A helical minibinder for a CheW-like domain

A patch of protein surface made of strands and loops poses a problem of fit for a helical binder. Its nonpolar side chains need covering and its exposed polar groups need hydrogen-bond partners, yet a helix can offer side chains only at fixed intervals. The site considered here, on a CheW-like domain-containing protein from Oxalobacteraceae, presented this problem to a 74-residue minibinder. All structures and binding outcomes were computed, and none was measured in an experiment.

The target sequence was: MTSAAGDGKEREESGRRDPAARRTRLRLYQEQLLEKMQAARTGAGGNAGQLGLAIGATRYLVDLLEVGEIVSPAPLTVVPLTQPWYLGLANVRGSLLGVIDLARYLGEEASPDGPATPRLVVFAPHLGFNCALLASNVHGLRQAGAMERVGDVLRDADGNTWTPLSLAELVREERFLRVAG

The starting binder sequence was: SRRRRLRRELEALRRVAEELLEIFGDEGGEEVEMLRRMLEDAYYIARNGDPEERREFEREFVELLIEFIQRRRR

This is the structural model for those sequences.
């Protein structure tokens, strides 16, 4: 039984022209991804894998155990006198989350030219921070162990490069903790 | 003006604090009480603080708000 949609076939262009249909497909994708993440976390041997995501032009791999949930962006409330990379507060189902612009935090210019499907990638609760990354795209589950290490990045079978990102290390950085500006 | 901008920033911080208390005020505890105390101080500083005192208070207030938001258990 094949479940994979072929790569290189025509894309569904109606989704881009109809915002409501696009939002419905995105919601369904989020639900499926959450189901896959849960299954990976409970699978035999505890092989969680990584979440692939794009922030600006850079692709990152985040340990799935560091990710709580992935949701559509919500309007942001700006908090004055905070660092430029602290975009503000998003209300997600009654919880207030600090939304982080990682590209700006890292000093990278991250302006994607093409279409993006933005997402909030919420930190797992055990990290102890109510934060989320604003991702340009979420690319689904990956296995870093199946990739070739090339210097400081990983390369997958399709030739894409991925940068490992530890949210546990991020929340321990002094710069990250000094949000007030 | 610079003075008007500083007044608007303090007012915005107060509104964030008020929203947090609306959501979490019934939980009680030292963090909630400290937030209430800082909000009271914000009103005092808004009426009585010179620009230097206001800027110093705002930096402390922002840090408290951010720590409250980031660390608040759900």
């Amino acid at each position: 039984m094949t479940s994979a949609a072929g790569d290189g076939k025509e894309r569904e262009e109606s989704g881009r022209r109809d915002p409501a249909a696009r939002r419905t497909r995105l919601r369904l994708y989020q639900e499926q991804l959450l189901e896959k993440m849960q299954a990976a976390r409970t699978g035999a041997g505890g092989n969680a894998g990584q979440l692939g995501l794009a922030i600006g032009a850079t692709r990152y791999l985040v340990d799935l155990l560091e990710v709580g949930e992935i949701v559509s962006p919500a309007p942001l409330t700006v908090v004055p006198l905070t660092q430029p990379w602290y975009l503000g507060l998003a209300n997600v189902r009654g919880s207030l989350l600090g939304v982080i612009d990682l590209a700006r935090y890292l000093g990278e210019e991250a302006s994607p030219d093409g279409p993006a499907t933005p997402r909030l990638v919420v930190f797992a609760p055990h990290l102890g921070f109510n934060c989320a990354l604003l991702a340009s795209n979420v690319h689904g589950l990956r296995q870093a162990g199946a990739m070739e290490r090339v210097g400081d990045v990983l390369r997958d079978a399709d030739g894409n490069t991925w940068t490992p990102l530890s949210l546990a290390e991020l929340v321990r950085e002094e710069r990250f903790l000094r949000v007030a500006g | 003006s610079r003075r008007r901008r500083l007044r608007r920033e303090l007012e915005a911080l107060r509104r964030v604090a008020e929203e947090l208390l609306e959501i979490f005020g019934d939980e009680g505890g030292e963090e909630v009480e400290m937030l209430r105390r800082m909000l009271e101080d914000a009103y005092y500083i808004a009426r009585n603080g010179d620009p230097e005192e206001r800027r110093e208070f705002e930096r402390e207030f922002v840090e408290l708000l951010i720590e409250f938001i980031q660390r608040r258990r759900r």

In the starting model, the binder's first helix lay against target P80, L81 and L96, while its third helix reached from target L81 and A180 to F129 and N130. All substitutions were made in the binder, and each variant was built on, and compared with, the best design so far.

The first variant, R72T, replaced a loop arginine that formed a backbone hydrogen bond with target N130. The prediction judged it detrimental, and it was dropped. Threonine kept that bond, so the contacts did not explain the loss.

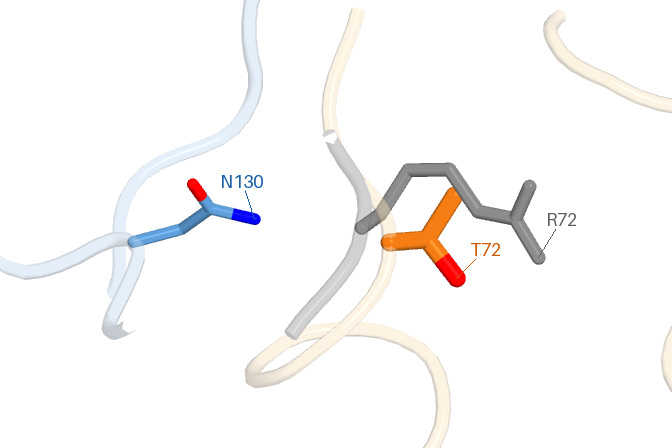
R72T is shown beside target N130, with the old side chain gray, the new one orange and the target blue. Each close-up shows one of several predicted models, with close polar atoms joined by dashes; some don't hold up in repeat predictions, and the text doesn't count them.

The next variant combined E9Y, E19N, I23R and E58R. Binder E9 had rested on target P80 and L81, I23 on L96, and E58 on L81, while E19 had no steady partner. Binding was expected to decrease sharply. The binder could no longer be placed reliably. Setting a charged arginine against a leucine was one plausible cause, although no substitution was isolated.

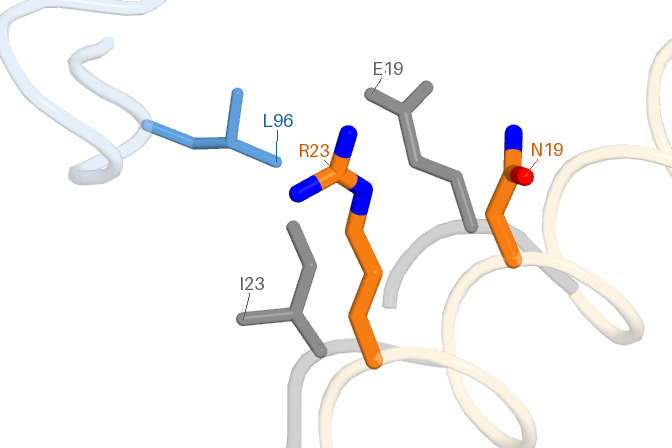
I23R and E19N are shown near target L96, with the variant laid onto the earlier pose.

L20T, E63Y, I66V and R72Y came together. Binder L20 had grazed target L96, E63 had met A180, I66 had nestled among T82, Y86 and V179, and R72 had bonded to N130. The model suggested that this binder would bind far less avidly. It found no dependable arrangement, perhaps because smaller side chains at 20 and 66 covered less nonpolar surface.

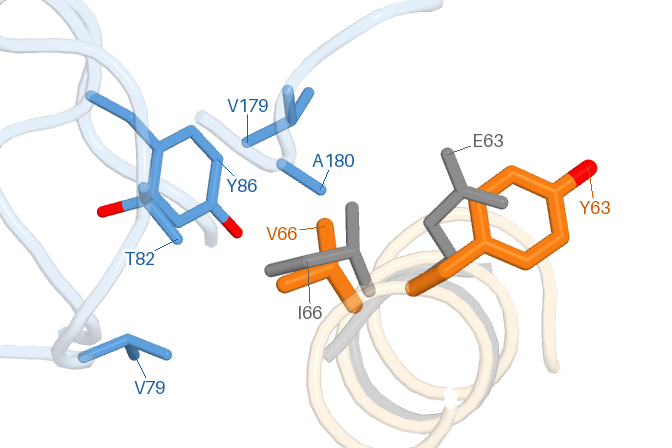
I66V and E63Y are shown with target V79, T82, Y86, V179 and A180.

Another variant carried E19Q, R71E, R72S and R74W. Binder R71 had leaned on target F129 and R72 had bonded to N130, whereas E19 and R74 lacked stable contacts. Put simply, it was predicted to stick much less tightly. Its position became uncertain, leaving no contacts to interpret, though removing three arginines greatly altered the charge of the binder's tail.

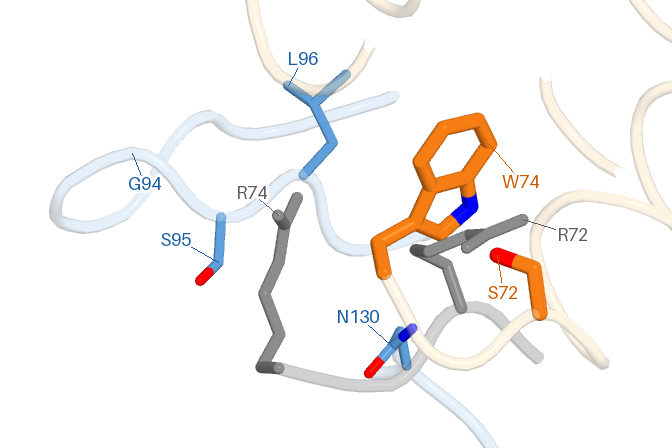
R74W and R72S are overlaid on the earlier pose beside target G94, S95, L96 and N130.

E63K reversed the charge of a third-helix residue lying against target A180. Introducing it raised the predicted affinity, and the variant became the best design so far. Lysine touched the same alanine, so the gain may have come from longer-range electrostatics that the contacts did not reveal.

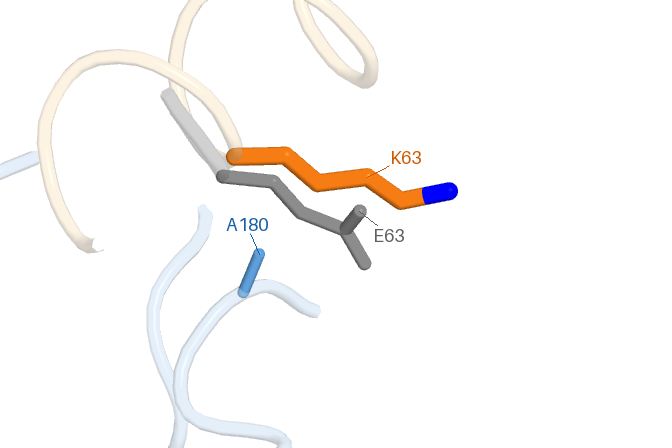
E63K is shown next to target A180.

L20D, I66N, R71V and R72H were then added, altering the binder residues that had adjoined target L96, the T82, Y86 and V179 cluster, F129 and N130, respectively. Computed binding weakened greatly. No trustworthy complex emerged. Aspartate and asparagine are costly to strip of water, which probably made them poor replacements for L20 and I66.

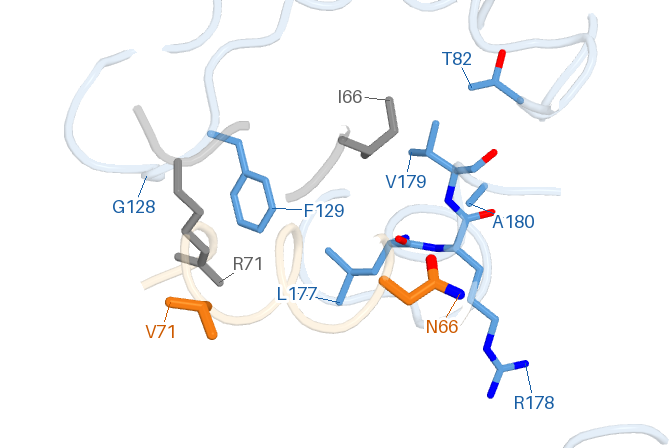
I66N and R71V are laid onto the earlier pose near target T82, G128, F129 and V179.

L13F enlarged a first-helix leucine that sat against target P80. It was assessed as strongly detrimental to predicted binding. The model settled on no clear placement, suggesting that the rigid ring was hard to accommodate among the side chains then surrounding it.

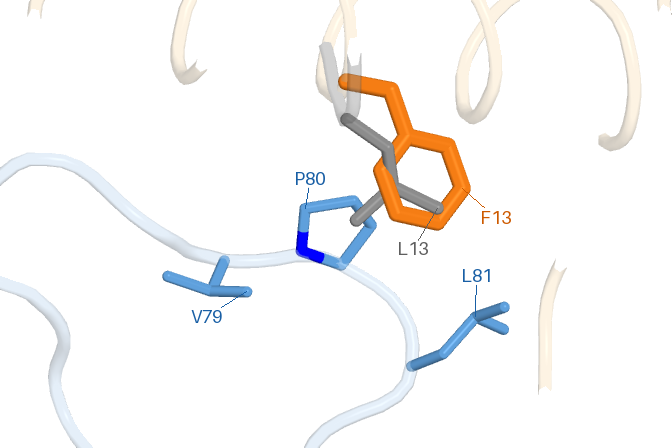
L13F is shown with target V79, P80 and L81.

E9D, E58A, R71K and R72T shortened the binder residues contacting target P80, L81, F129 and N130, respectively. Binding was expected to increase greatly, and all four joined K63 in the best design so far. D9 stayed on P80, A58 only brushed L81, and T72 retained the backbone bond. K71 kept F129 and added a hydrogen bond to the backbone of target G128. That bond, or the removal of a charge beside L81, may have helped. Since R72T had been unfavorable alone, its presence here did not establish a benefit.

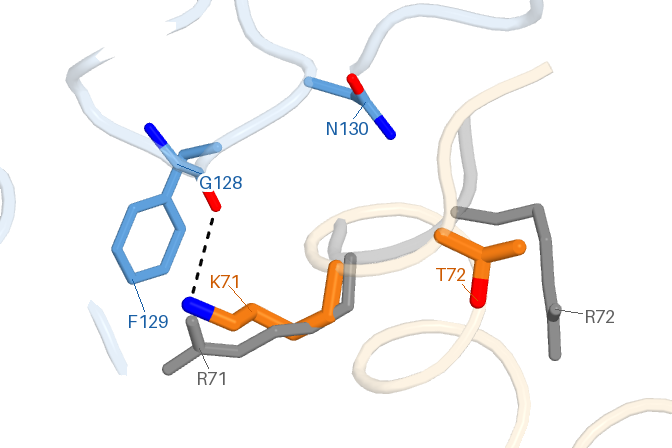
R71K and R72T are shown with target G128, F129 and N130.

A58I, I69L, K71Y and R74Y followed. Binder A58 had skimmed target L81, I69 had engaged L89 and N130, K71 had held G128 and F129, and R74 had lightly touched G94 and S95. The prediction pointed to less avid binding, and the set was discarded. Yet L69 additionally reached target L96, Y74 lay against S95, L96 and N130 and bonded to the L96 backbone, and binder I23 gained target G94. I58 still only skimmed L81. Y71 kept F129 but lost the G128 bond, which may have outweighed the added contacts.

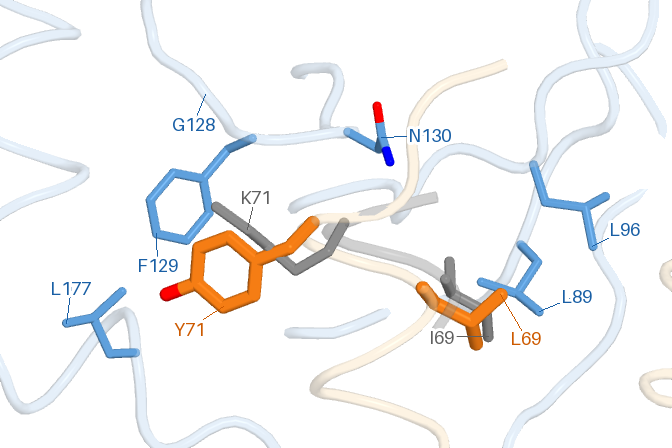
I69L and K71Y are shown near target L89, L96, G128 and F129, with the old binder laid onto the new pose.

In a variant with R3E, L13Y, R14M and I69V, neither arginine had held a steady contact, while L13 had met target P80 and I69 had met L89 and N130. In short, it was modelled as sticking far less tightly. No reliable geometry remained. The bulky ring at 13 was a suspect, given the earlier L13F result, but the other changes could not be excluded.

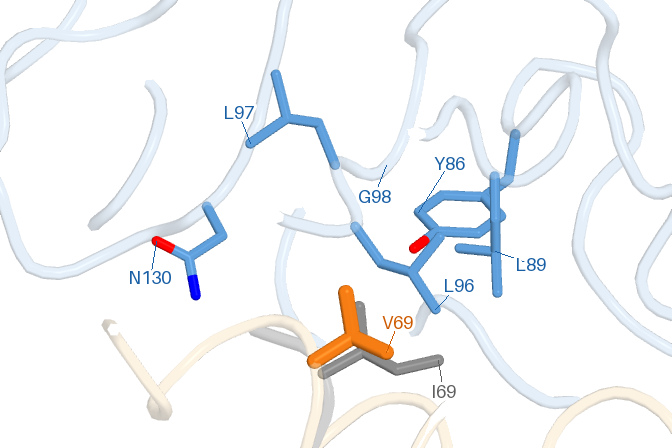
I69V is shown among target Y86, L89, L96, L97, G98 and N130.

E19R replaced a first-helix glutamate that by now rested on target L96. The substitution left predicted affinity about the same and was not kept. Arginine gave up L96 for a glancing contact with target T77, implying that little depended on this side chain.

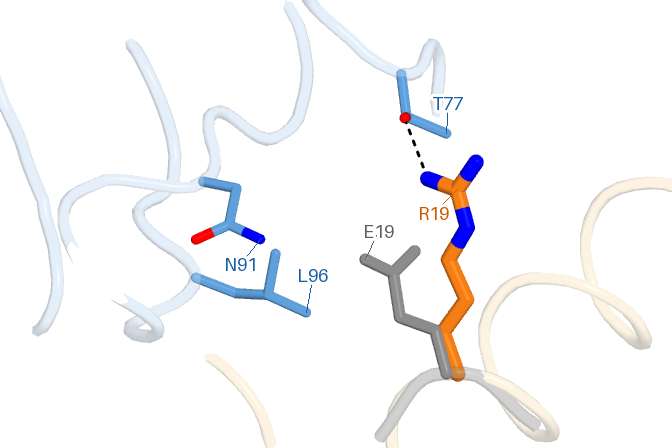
E19R is shown with target T77, N91 and L96.

I69V was next tried alone, trimming the residue that touched target L89 and made a backbone hydrogen bond with N130. Computed binding held roughly steady, and the best design so far kept its isoleucine. Valine preserved both interactions, and binder R74 settled against target G94. The extra carbon seemed dispensable, so I69V by itself was unlikely to explain the earlier loss alongside L13Y.

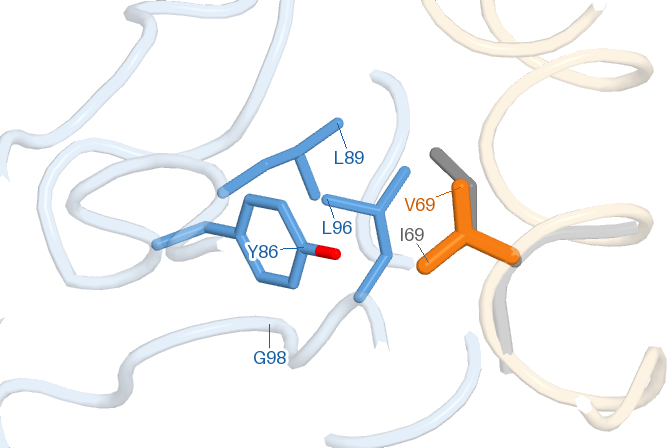
I69V is shown beside target Y86, L89, L96 and G98.

A12P, A58L, I69H and K71R changed the binder residues facing, in order, target P80, L81, L89 with N130, and G128 with F129. The computed verdict was strongly detrimental. The binder had no well-defined position on the target. Proline may have disrupted the first helix, and a polar histidine ring may have suited L89 poorly.

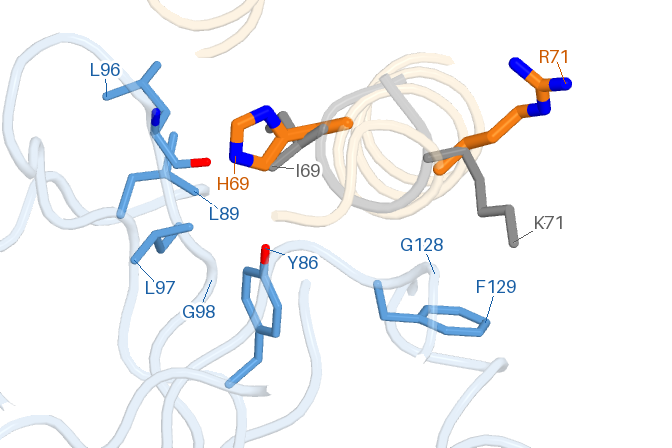
I69H and K71R are overlaid on the earlier pose near target Y86, L89, G128 and F129.

L13F, L20W, I69N and T72Y were combined next. Binder L13 had covered target P80, L20 had covered L96, and I69 had touched L89 and, like T72, bonded to N130. Binding was expected to fall steeply. The model offered no convincing complex, possibly because the new rings crowded the interface while asparagine removed a nonpolar contact.

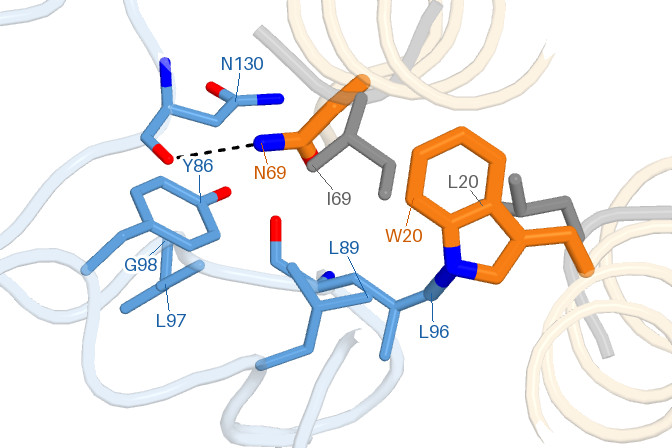
I69N and L20W are shown with target Y86, L89, L96 and N130.

Another combination comprised L13F, V16I, F24Y and I69V. Binder L13 had sat on target P80, V16 had grazed T77 and L89, F24 had no steady partner, and I69 had engaged L89 and N130. This binder was predicted to bind more avidly and became the best design so far. F13 spanned target P80 and L81, I16 pressed against T77 and V79, and Y24 brushed S95 and L96. V69 added target L97 while keeping L89 and the N130 bond. The accompanying substitutions, or those adopted since L13F was tried alone, may have let the ring fit, but none could be credited individually.

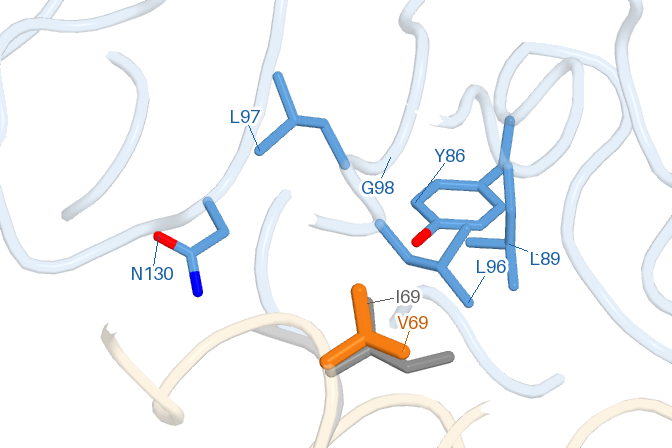
I69V is shown against target Y86, L89, L96, L97, G98 and N130.

This variant was the best overall, with predicted binding far better than at the start. It carried E9D, L13F, V16I, F24Y, E58A, E63K, I69V, R71K and R72T.

Its sequence was: SRRRRLRRDLEAFRRIAEELLEIYGDEGGEEVEMLRRMLEDAYYIARNGDPEERREFAREFVKLLIEFVQKTRR

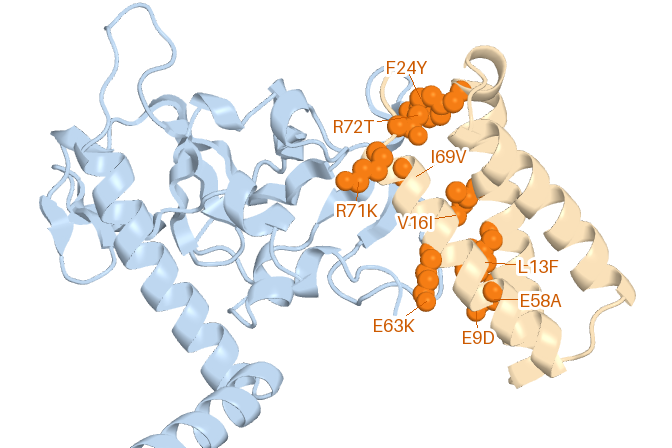
The whole final complex is shown with the target pale blue, the binder pale orange and the side chains that differ from the start as orange spheres.

The predictions favored a largely nonpolar face shared between two helices. On the first, binder A12, F13 and I16 covered the target loop from T77 to L81, while L20 and I23 covered L96. On the third, binder V62 met target L81 and A180, I66 fitted among T82, Y86 and V179, and isoleucine or valine suited position 69 against L89. Backbone hydrogen bonds tied binder positions 69, 70 and 72 to target N130, and binder R73 bonded to the backbone of target P125. Around this face, the predictions preferred lysine to glutamate at 63 and favored D9, A58, K71 and T72 as a group.

They disfavored combinations that put polar or charged residues at binder positions 20, 23, 66 or 69, or proline in the first helix, although these changes were never tested singly. An aromatic ring at 13 was favorable only in one set of neighbors, and added contacts did not in themselves improve predicted binding.